# Substitutions in a nanobody designed against a DUF2591 protein

The target is a DUF2591 domain-containing protein from Gammaproteobacteria.

Target sequence: MNVATLEGKQLDYWMYQHACGVLETKVSQAEFESGYAAGKFQFTEDKALLVDLMENYTINVQRLAGEWLASTSGHSYYADTPLVACIRLVVALTFGNTVKED

Starting nanobody, numbered sequentially along the chain: ELQLVESGGGLVQAGGSLTVSCAASGSLLSYPSLGWSRQAPGKERELVAEILSRGYKIYADTVKGRFTISRDNAKNTLYLQMNSLKPEDTAMYYCAAAKEYIVDVSTYEYWGQGTQVTVSG

Here is the predicted structure of the unmutated complex.
Amino acid sequence: MNVATLEGKQLDYWMYQHACGVLETKVSQAEFESGYAAGKFQFTEDKALLVDLMENYTINVQRLAGEWLASTSGHSYYADTPLVACIRLVVALTFGNTVKED
Amino acid sequence: ELQLVESGGGLVQAGGSLTVSCAASGSLLSYPSLGWSRQAPGKERELVAEILSRGYKIYADTVKGRFTISRDNAKNTLYLQMNSLKPEDTAMYYCAAAKEYIVDVSTYEYWGQGTQVTVSG
Repeated sequence: MNVATLEGKQLDYWMYQHACGVLETKVSQAEFESGYAAGKFQFTEDKALLVDLMENYTINVQRLAGEWLASTSGHSYYADTPLVACIRLVVALTFGNTVKED
Repeated sequence: ELQLVESGGGLVQAGGSLTVSCAASGSLLSYPSLGWSRQAPGKERELVAEILSRGYKIYADTVKGRFTISRDNAKNTLYLQMNSLKPEDTAMYYCAAAKEYIVDVSTYEYWGQGTQVTVSG
């Protein structure tokens, strides 16, 4: 799956993988979904996270052509909101531009 | 084997603040998830705050905005700062560490013995 198309719960899953394991993560999708149903791991809805991501990853955010562009160190991602753009960028910095479906 | 020891519990008036600490016998950086849970009389143990390896924090809805989890990696210490305390926050508070990611209490492998927090008023 292209990271550029991840949104909602799917994007939250890969963001959780990033958040848990710098080197090695063993988050099963079933365990993620249990926590998600309990209201955990909803990074794409946590607006306070935006500032933390921009500061921690030195992300520039700009409005372009009706979308939001997040960029750092020669990498960039678009989304309908600044937060989703930043999360896509961070996921891609960790896992590359494509992630394996499970 | 990781050993965790909680401290800082006590009696506090409703609306007050208290910080509990958890000293670890080894590096907290080795654990992808660290957390605080609590168990009130007659209730099951519940996670109230978690800090993930990369510093992202997760809170239970019942404490969000009032509690802050943090860690000091140099001191191998995990903290829970509790503000605007309510009688409903009365519980034994436990710190915990997981070798794997965590979605609930049952997957935490290492636990302390707890510190009592009692909120009166």

The structures and the effect of each substitution are inferred from computer predictions, not measured.

## E100R

The starting nanobody is the first template. Its E100, in CDR3, has no consistent contact with the target, and arginine reverses its charge. Predicted affinity falls sharply, and the mutant cannot be placed reliably on the target. No direct contact explains this, though the new charge may disturb CDR3 or repel nearby target K26.

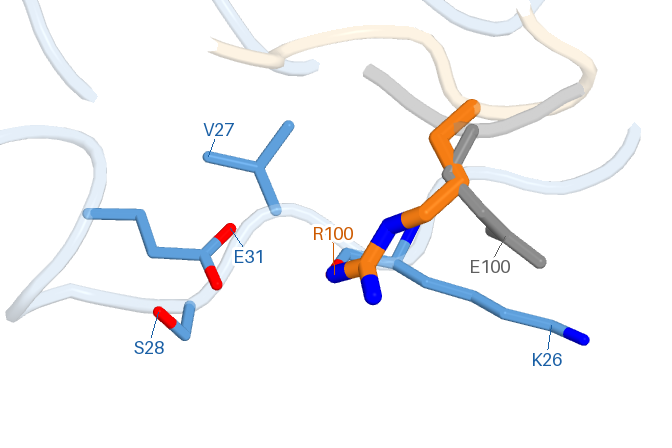
E100R overlaid on the template's pose, with the old side chain gray, the new one orange, and target K26, V27, S28 and E31 blue. Each close-up shows one of several predicted models, with close polar atoms joined by dashes; the description keeps to bonds found in a majority of the models.

## R54Y

Tyrosine replaces R54 in CDR2, which lies against target H18 and A19 and hydrogen bonds to both backbones and to the H18 side chain. The predicted effect is strongly negative. No dependable binding mode emerges, perhaps because a rigid, neutral ring cannot reproduce arginine's interactions at the end of this target helix.

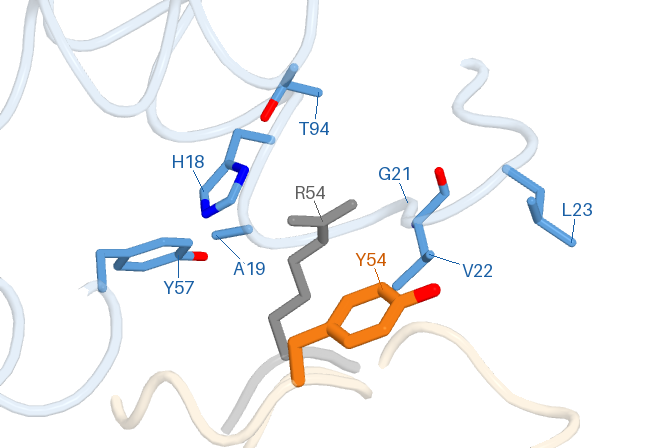
R54Y overlaid on the template's pose, near target H18, A19 and G21.

## S53R

S53 in CDR2 only grazes target A19, C20 and V22. Replacing it with arginine is expected to enhance affinity, and this mutant becomes the template.

R53 rests against target C20, hydrogen bonds to the backbones of C20 and V22, and makes a main-chain hydrogen bond with A19. Binder R54 gives up its bond to the target H18 side chain. The C-terminal end of a helix exposes carbonyl oxygens, so a long, positively charged donor probably suits this spot.

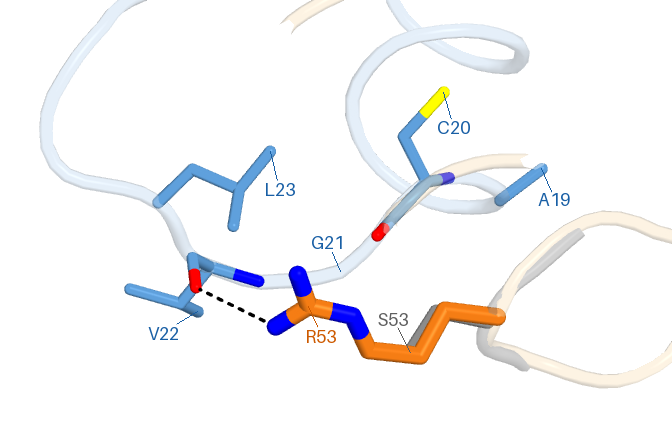
S53R beside target A19, C20 and V22.

## L52V

L52 in CDR2 sits against target Y16 and A19, and valine shortens it by one carbon. Predicted affinity drops steeply, leaving no trustworthy model of the complex. Valine is still hydrophobic, so the likely problem is shape: it has less reach and branches right next to the backbone.

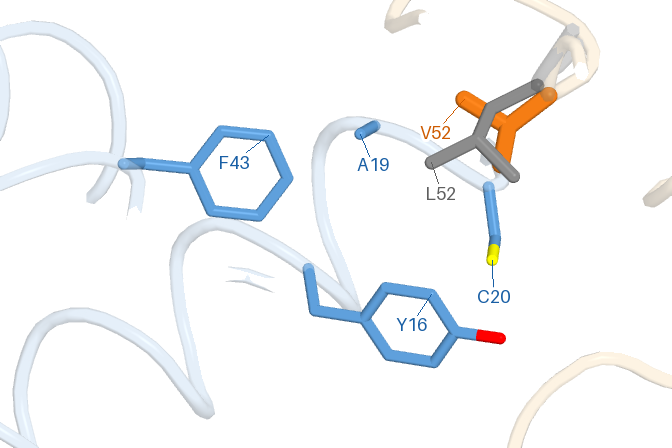
L52V overlaid on the template's pose, facing target Y16 and A19.

## R53M

This mutant puts methionine in place of the binder arginine that bonds to the target backbone at A19, C20 and V22. The predicted effect is negative, so R53 stays. M53 touches target C20 and G21 but makes none of those hydrogen bonds. Elsewhere, binder Y101 gains contact with target V22, while binder P32 loses target C20. A long side chain without donors apparently does only part of the job.

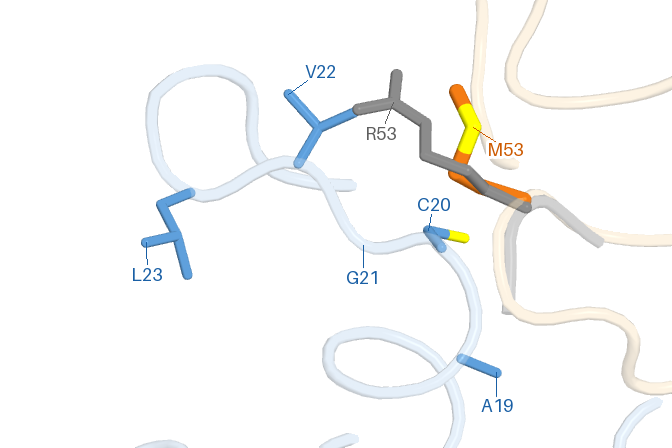
R53M beside target C20, G21 and V22.

## R54L

In the current template, R54 contacts target H18, A19 and G21 and hydrogen bonds to the backbones of the first two. Leucine here is expected to reduce affinity greatly. The mutant has no reliable placement, plausibly because leucine offers the helix end neither a charge nor a side-chain donor.

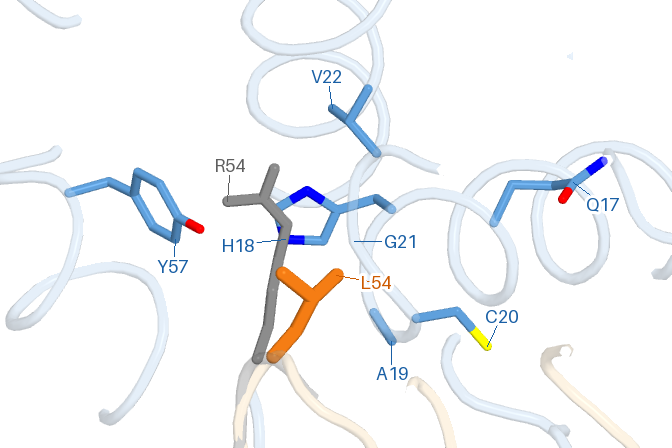
R54L overlaid on the template's pose, near target H18, A19 and G21.

## R54I

Isoleucine, which is hydrophobic and beta-branched, replaces the same arginine at target H18, A19 and G21. Predicted affinity again falls a long way. The nanobody adopts a different pose, with I54 against target M15, F43 and L53. These nonpolar contacts seem a poor exchange for the original polar arrangement.

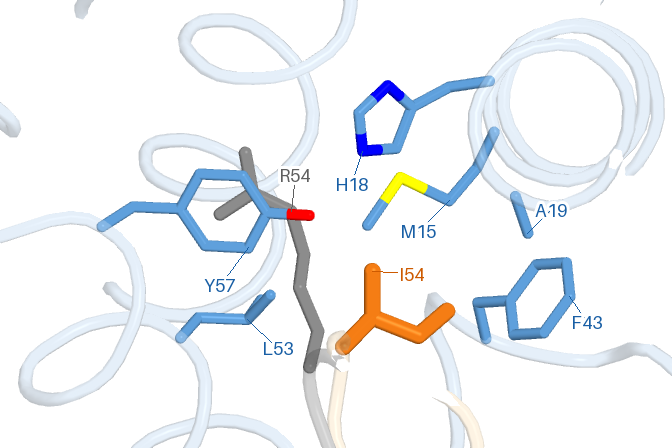
R54I near target M15, F43 and L53, with the template overlaid on the mutant's pose.

## R54K

Lysine keeps the charge and flexibility of binder R54, whose contacts include a hydrogen bond to the target H18 backbone. The predicted effect is negative, though less so than with tyrosine, leucine or isoleucine.

K54 retains the main-chain bond with target A19 and contact with A19 and G21, and binder R53 adds a bond to the target G21 backbone. The interactions with H18 are gone, however. Charge probably supplies part of arginine's value, and the reach and donors of its guanidinium group the rest.

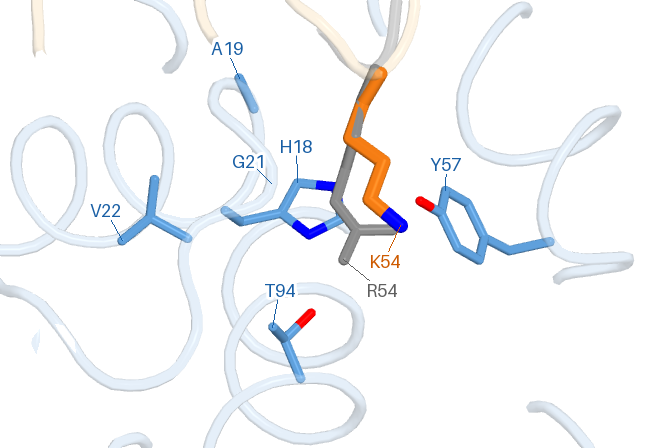
R54K beside target H18, A19 and G21.

## Y56Q

Y56 in CDR2 nestles among target M15, H18, A19, L49 and L53 and hydrogen bonds to H18. Changing it to glutamine brings a large fall in predicted affinity, with no convincing bound pose. Glutamine can hydrogen bond, but it presumably cannot cover this mostly hydrophobic patch as an aromatic ring does.

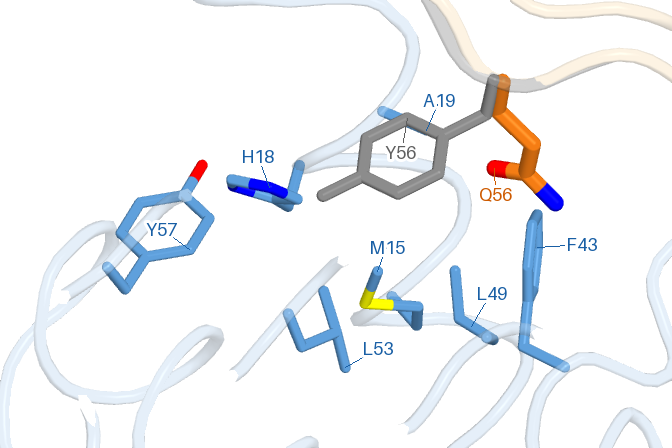
Y56Q overlaid on the template's pose, among target M15, H18, A19, L49 and L53.

## I102A

Alanine trims I102 in CDR3, which touches target Y16 and hydrogen bonds to it through the binder backbone. Predicted affinity rises, and I102A joins S53R in the template.

A102 keeps the hydrogen bond without the packing. Binder V103 gains contact with target F41, while binder R53 stops resting against target C20. The smaller side chain may let CDR3 settle more comfortably, with the backbone doing the useful work at this position.

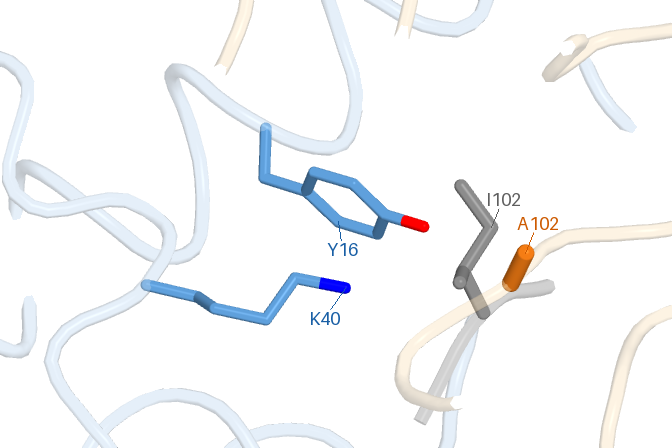
I102A with target Y16 and K40.

## L52I

Swapping binder L52 for isoleucine moves a branch in the side chain that meets target Y16 and A19, without changing its size. This is expected to reduce affinity substantially. I52 still touches both residues, but binder P32 loses target C20. That small difference hardly explains the size of the effect, although valine and isoleucine together suggest that beta-branching fits poorly here.

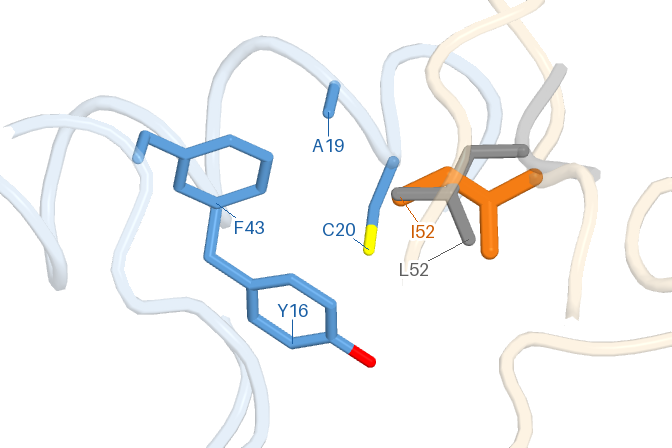
L52I facing target Y16, A19 and C20.

## V105P

V105 in CDR3 makes no lasting contact with the target. With proline in its place, the predicted effect is strongly negative. P105 also has no stable target partner, but binder E50 loses its salt bridge to target K40, and binder P32 and V103 lose target L23 and F41, respectively. The only gain is binder L52 touching target C20. Proline's restricted backbone probably reshapes CDR3 and shifts the wider interface.

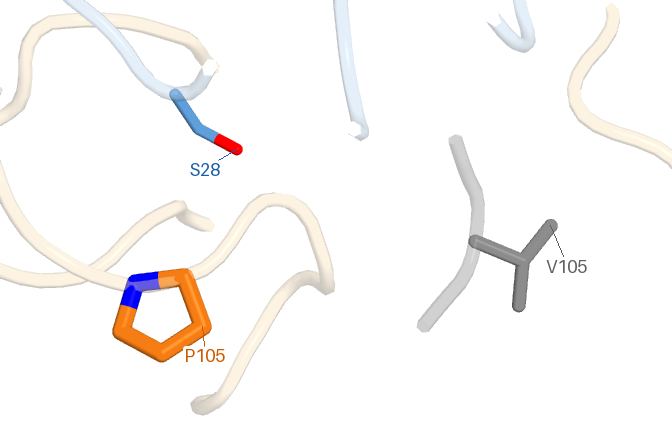
V105P and target S28, with the template overlaid on the mutant's pose.

## D104E

Glutamate adds a methylene to D104, a CDR3 residue that just brushes target K40. Predicted affinity falls. E104 only skims target S34 and K40, while binder Y101 loses its hydrogen bond and packing with target E31 and picks up C20 and V22. Binder L52 also gains target C20, and binder P32 loses target L23. Since the charge is unchanged, aspartate's shorter length may help position the loop.

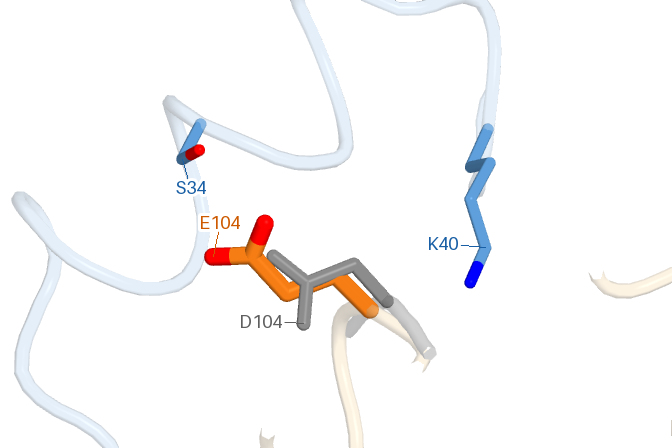
D104E near target S34 and K40.

## T107D

T107 in CDR3 has no regular partner on the target, and aspartate gives it a negative charge. The predicted effect is positive, so the template now carries S53R, I102A and T107D. The contacts do not explain the gain, because D107 lies near target E31, where like charges should repel. An effect on the loop's own conformation is possible but speculative.

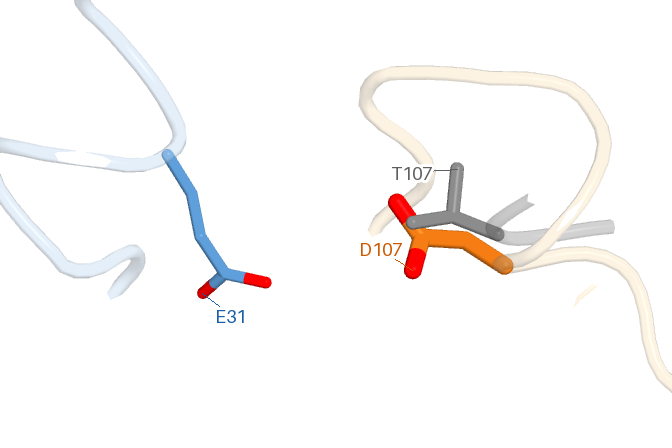
T107D near target E31.

## R54H

Histidine puts a short, polar ring where binder R54 meets target H18, A19 and G21. A steep loss of predicted affinity follows, and the mutant's position on the target is uncertain. Histidine can donate a hydrogen bond, but it is mostly neutral and likely too short to stand in for arginine.

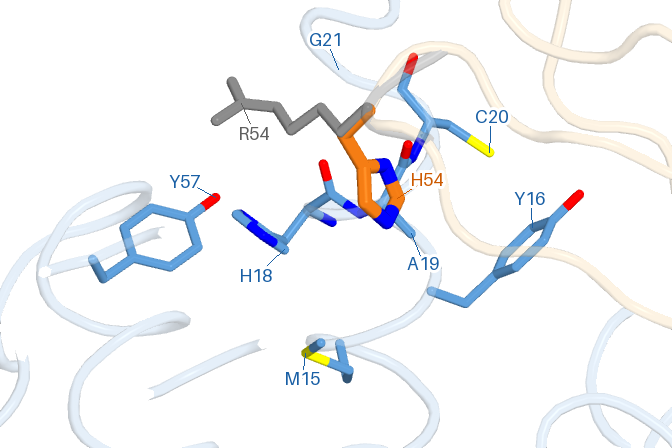
R54H overlaid on the template's pose, near target H18, A19 and G21.

## Y101L

Y101 in CDR3 lies against target Y16, V27 and E31 and hydrogen bonds to E31. Substituting leucine is expected to reduce affinity. L101 touches all three and adds target F41, but it has no hydroxyl for E31. The extra hydrophobic contact apparently does not make up for the missing hydrogen bond and ring.

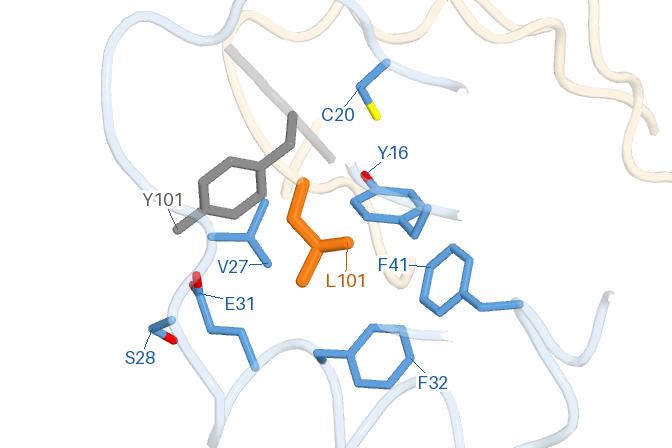
Y101L among target Y16, V27, E31 and F41.

## E100N

Binder E100 lightly touches target T25 in this template, and asparagine makes it shorter and neutral. Predicted affinity is essentially unchanged, and the template keeps E100. N100 hydrogen bonds to the target T25 backbone with no evident net benefit. A negative charge therefore seems dispensable here, and arginine's earlier penalty may reflect its positive charge or bulk.

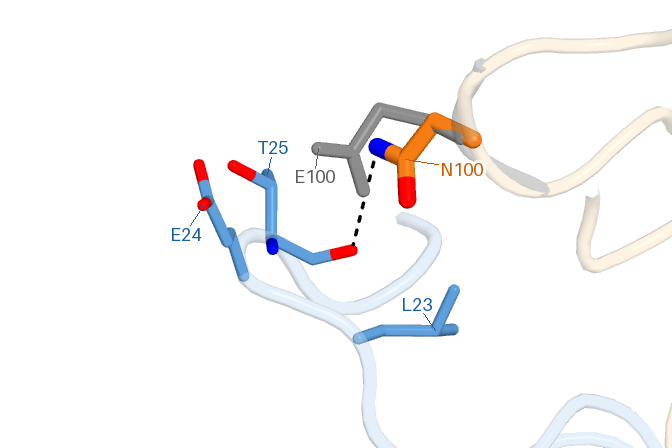
E100N beside target L23, E24 and T25.

## P32K

Lysine replaces P32 in CDR1, which rests on target C20 and L23. Predicted affinity falls sharply, so proline stays. K32 contacts target C20 and V22, and binder Y101 gains target T25, but binder R53 loses its bond to the V22 backbone. A long cation here may crowd or repel R53, whereas compact proline leaves it room.

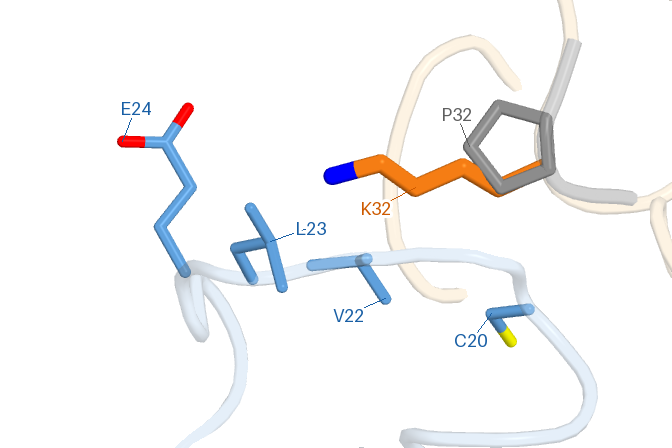
P32K beside target C20, V22 and L23.

## What this target wants from a binder

The best design combines S53R, I102A and T107D, and its predicted affinity is far above that of the starting nanobody, with a confidently modelled interface.

Final sequence: ELQLVESGGGLVQAGGSLTVSCAASGSLLSYPSLGWSRQAPGKERELVAEILRRGYKIYADTVKGRFTISRDNAKNTLYLQMNSLKPEDTAMYYCAAAKEYAVDVSDYEYWGQGTQVTVSG

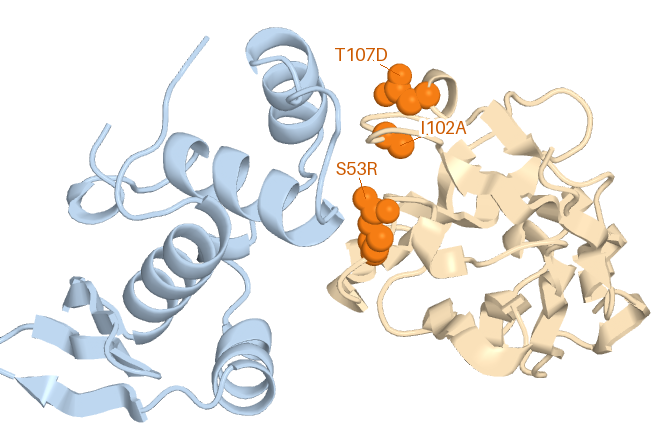
The final complex, with the target pale blue, the binder pale orange, and the S53R, I102A and T107D side chains as orange spheres.

The predictions favor a CDR2 that grips the target helix from M15 to C20 and the turn after it. Arginines at binder positions 53 and 54 supply hydrogen bonds to the target backbone, and even lysine is only a partial substitute at 54. Beside them, the preferred residues are leucine at 52 against target Y16 and A19, tyrosine at 56 on the patch around target M15, L49 and L53, and a compact proline at 32 in CDR1.

In CDR3, the predictions favor tyrosine at 101 to bond with target E31, and a small residue at 102 whose backbone reaches target Y16. Aspartate is preferred at 104 and 107, for less clear reasons. Binder E50, I58 and V103 complete the modelled interface around target K40 and F41, although no substitution tests them.

The changes to avoid, according to these predictions, are beta-branched residues at binder position 52, neutral replacements for either arginine, loss of the tyrosine at 56 or 101, long positive side chains at 32 or 100, and proline at 105.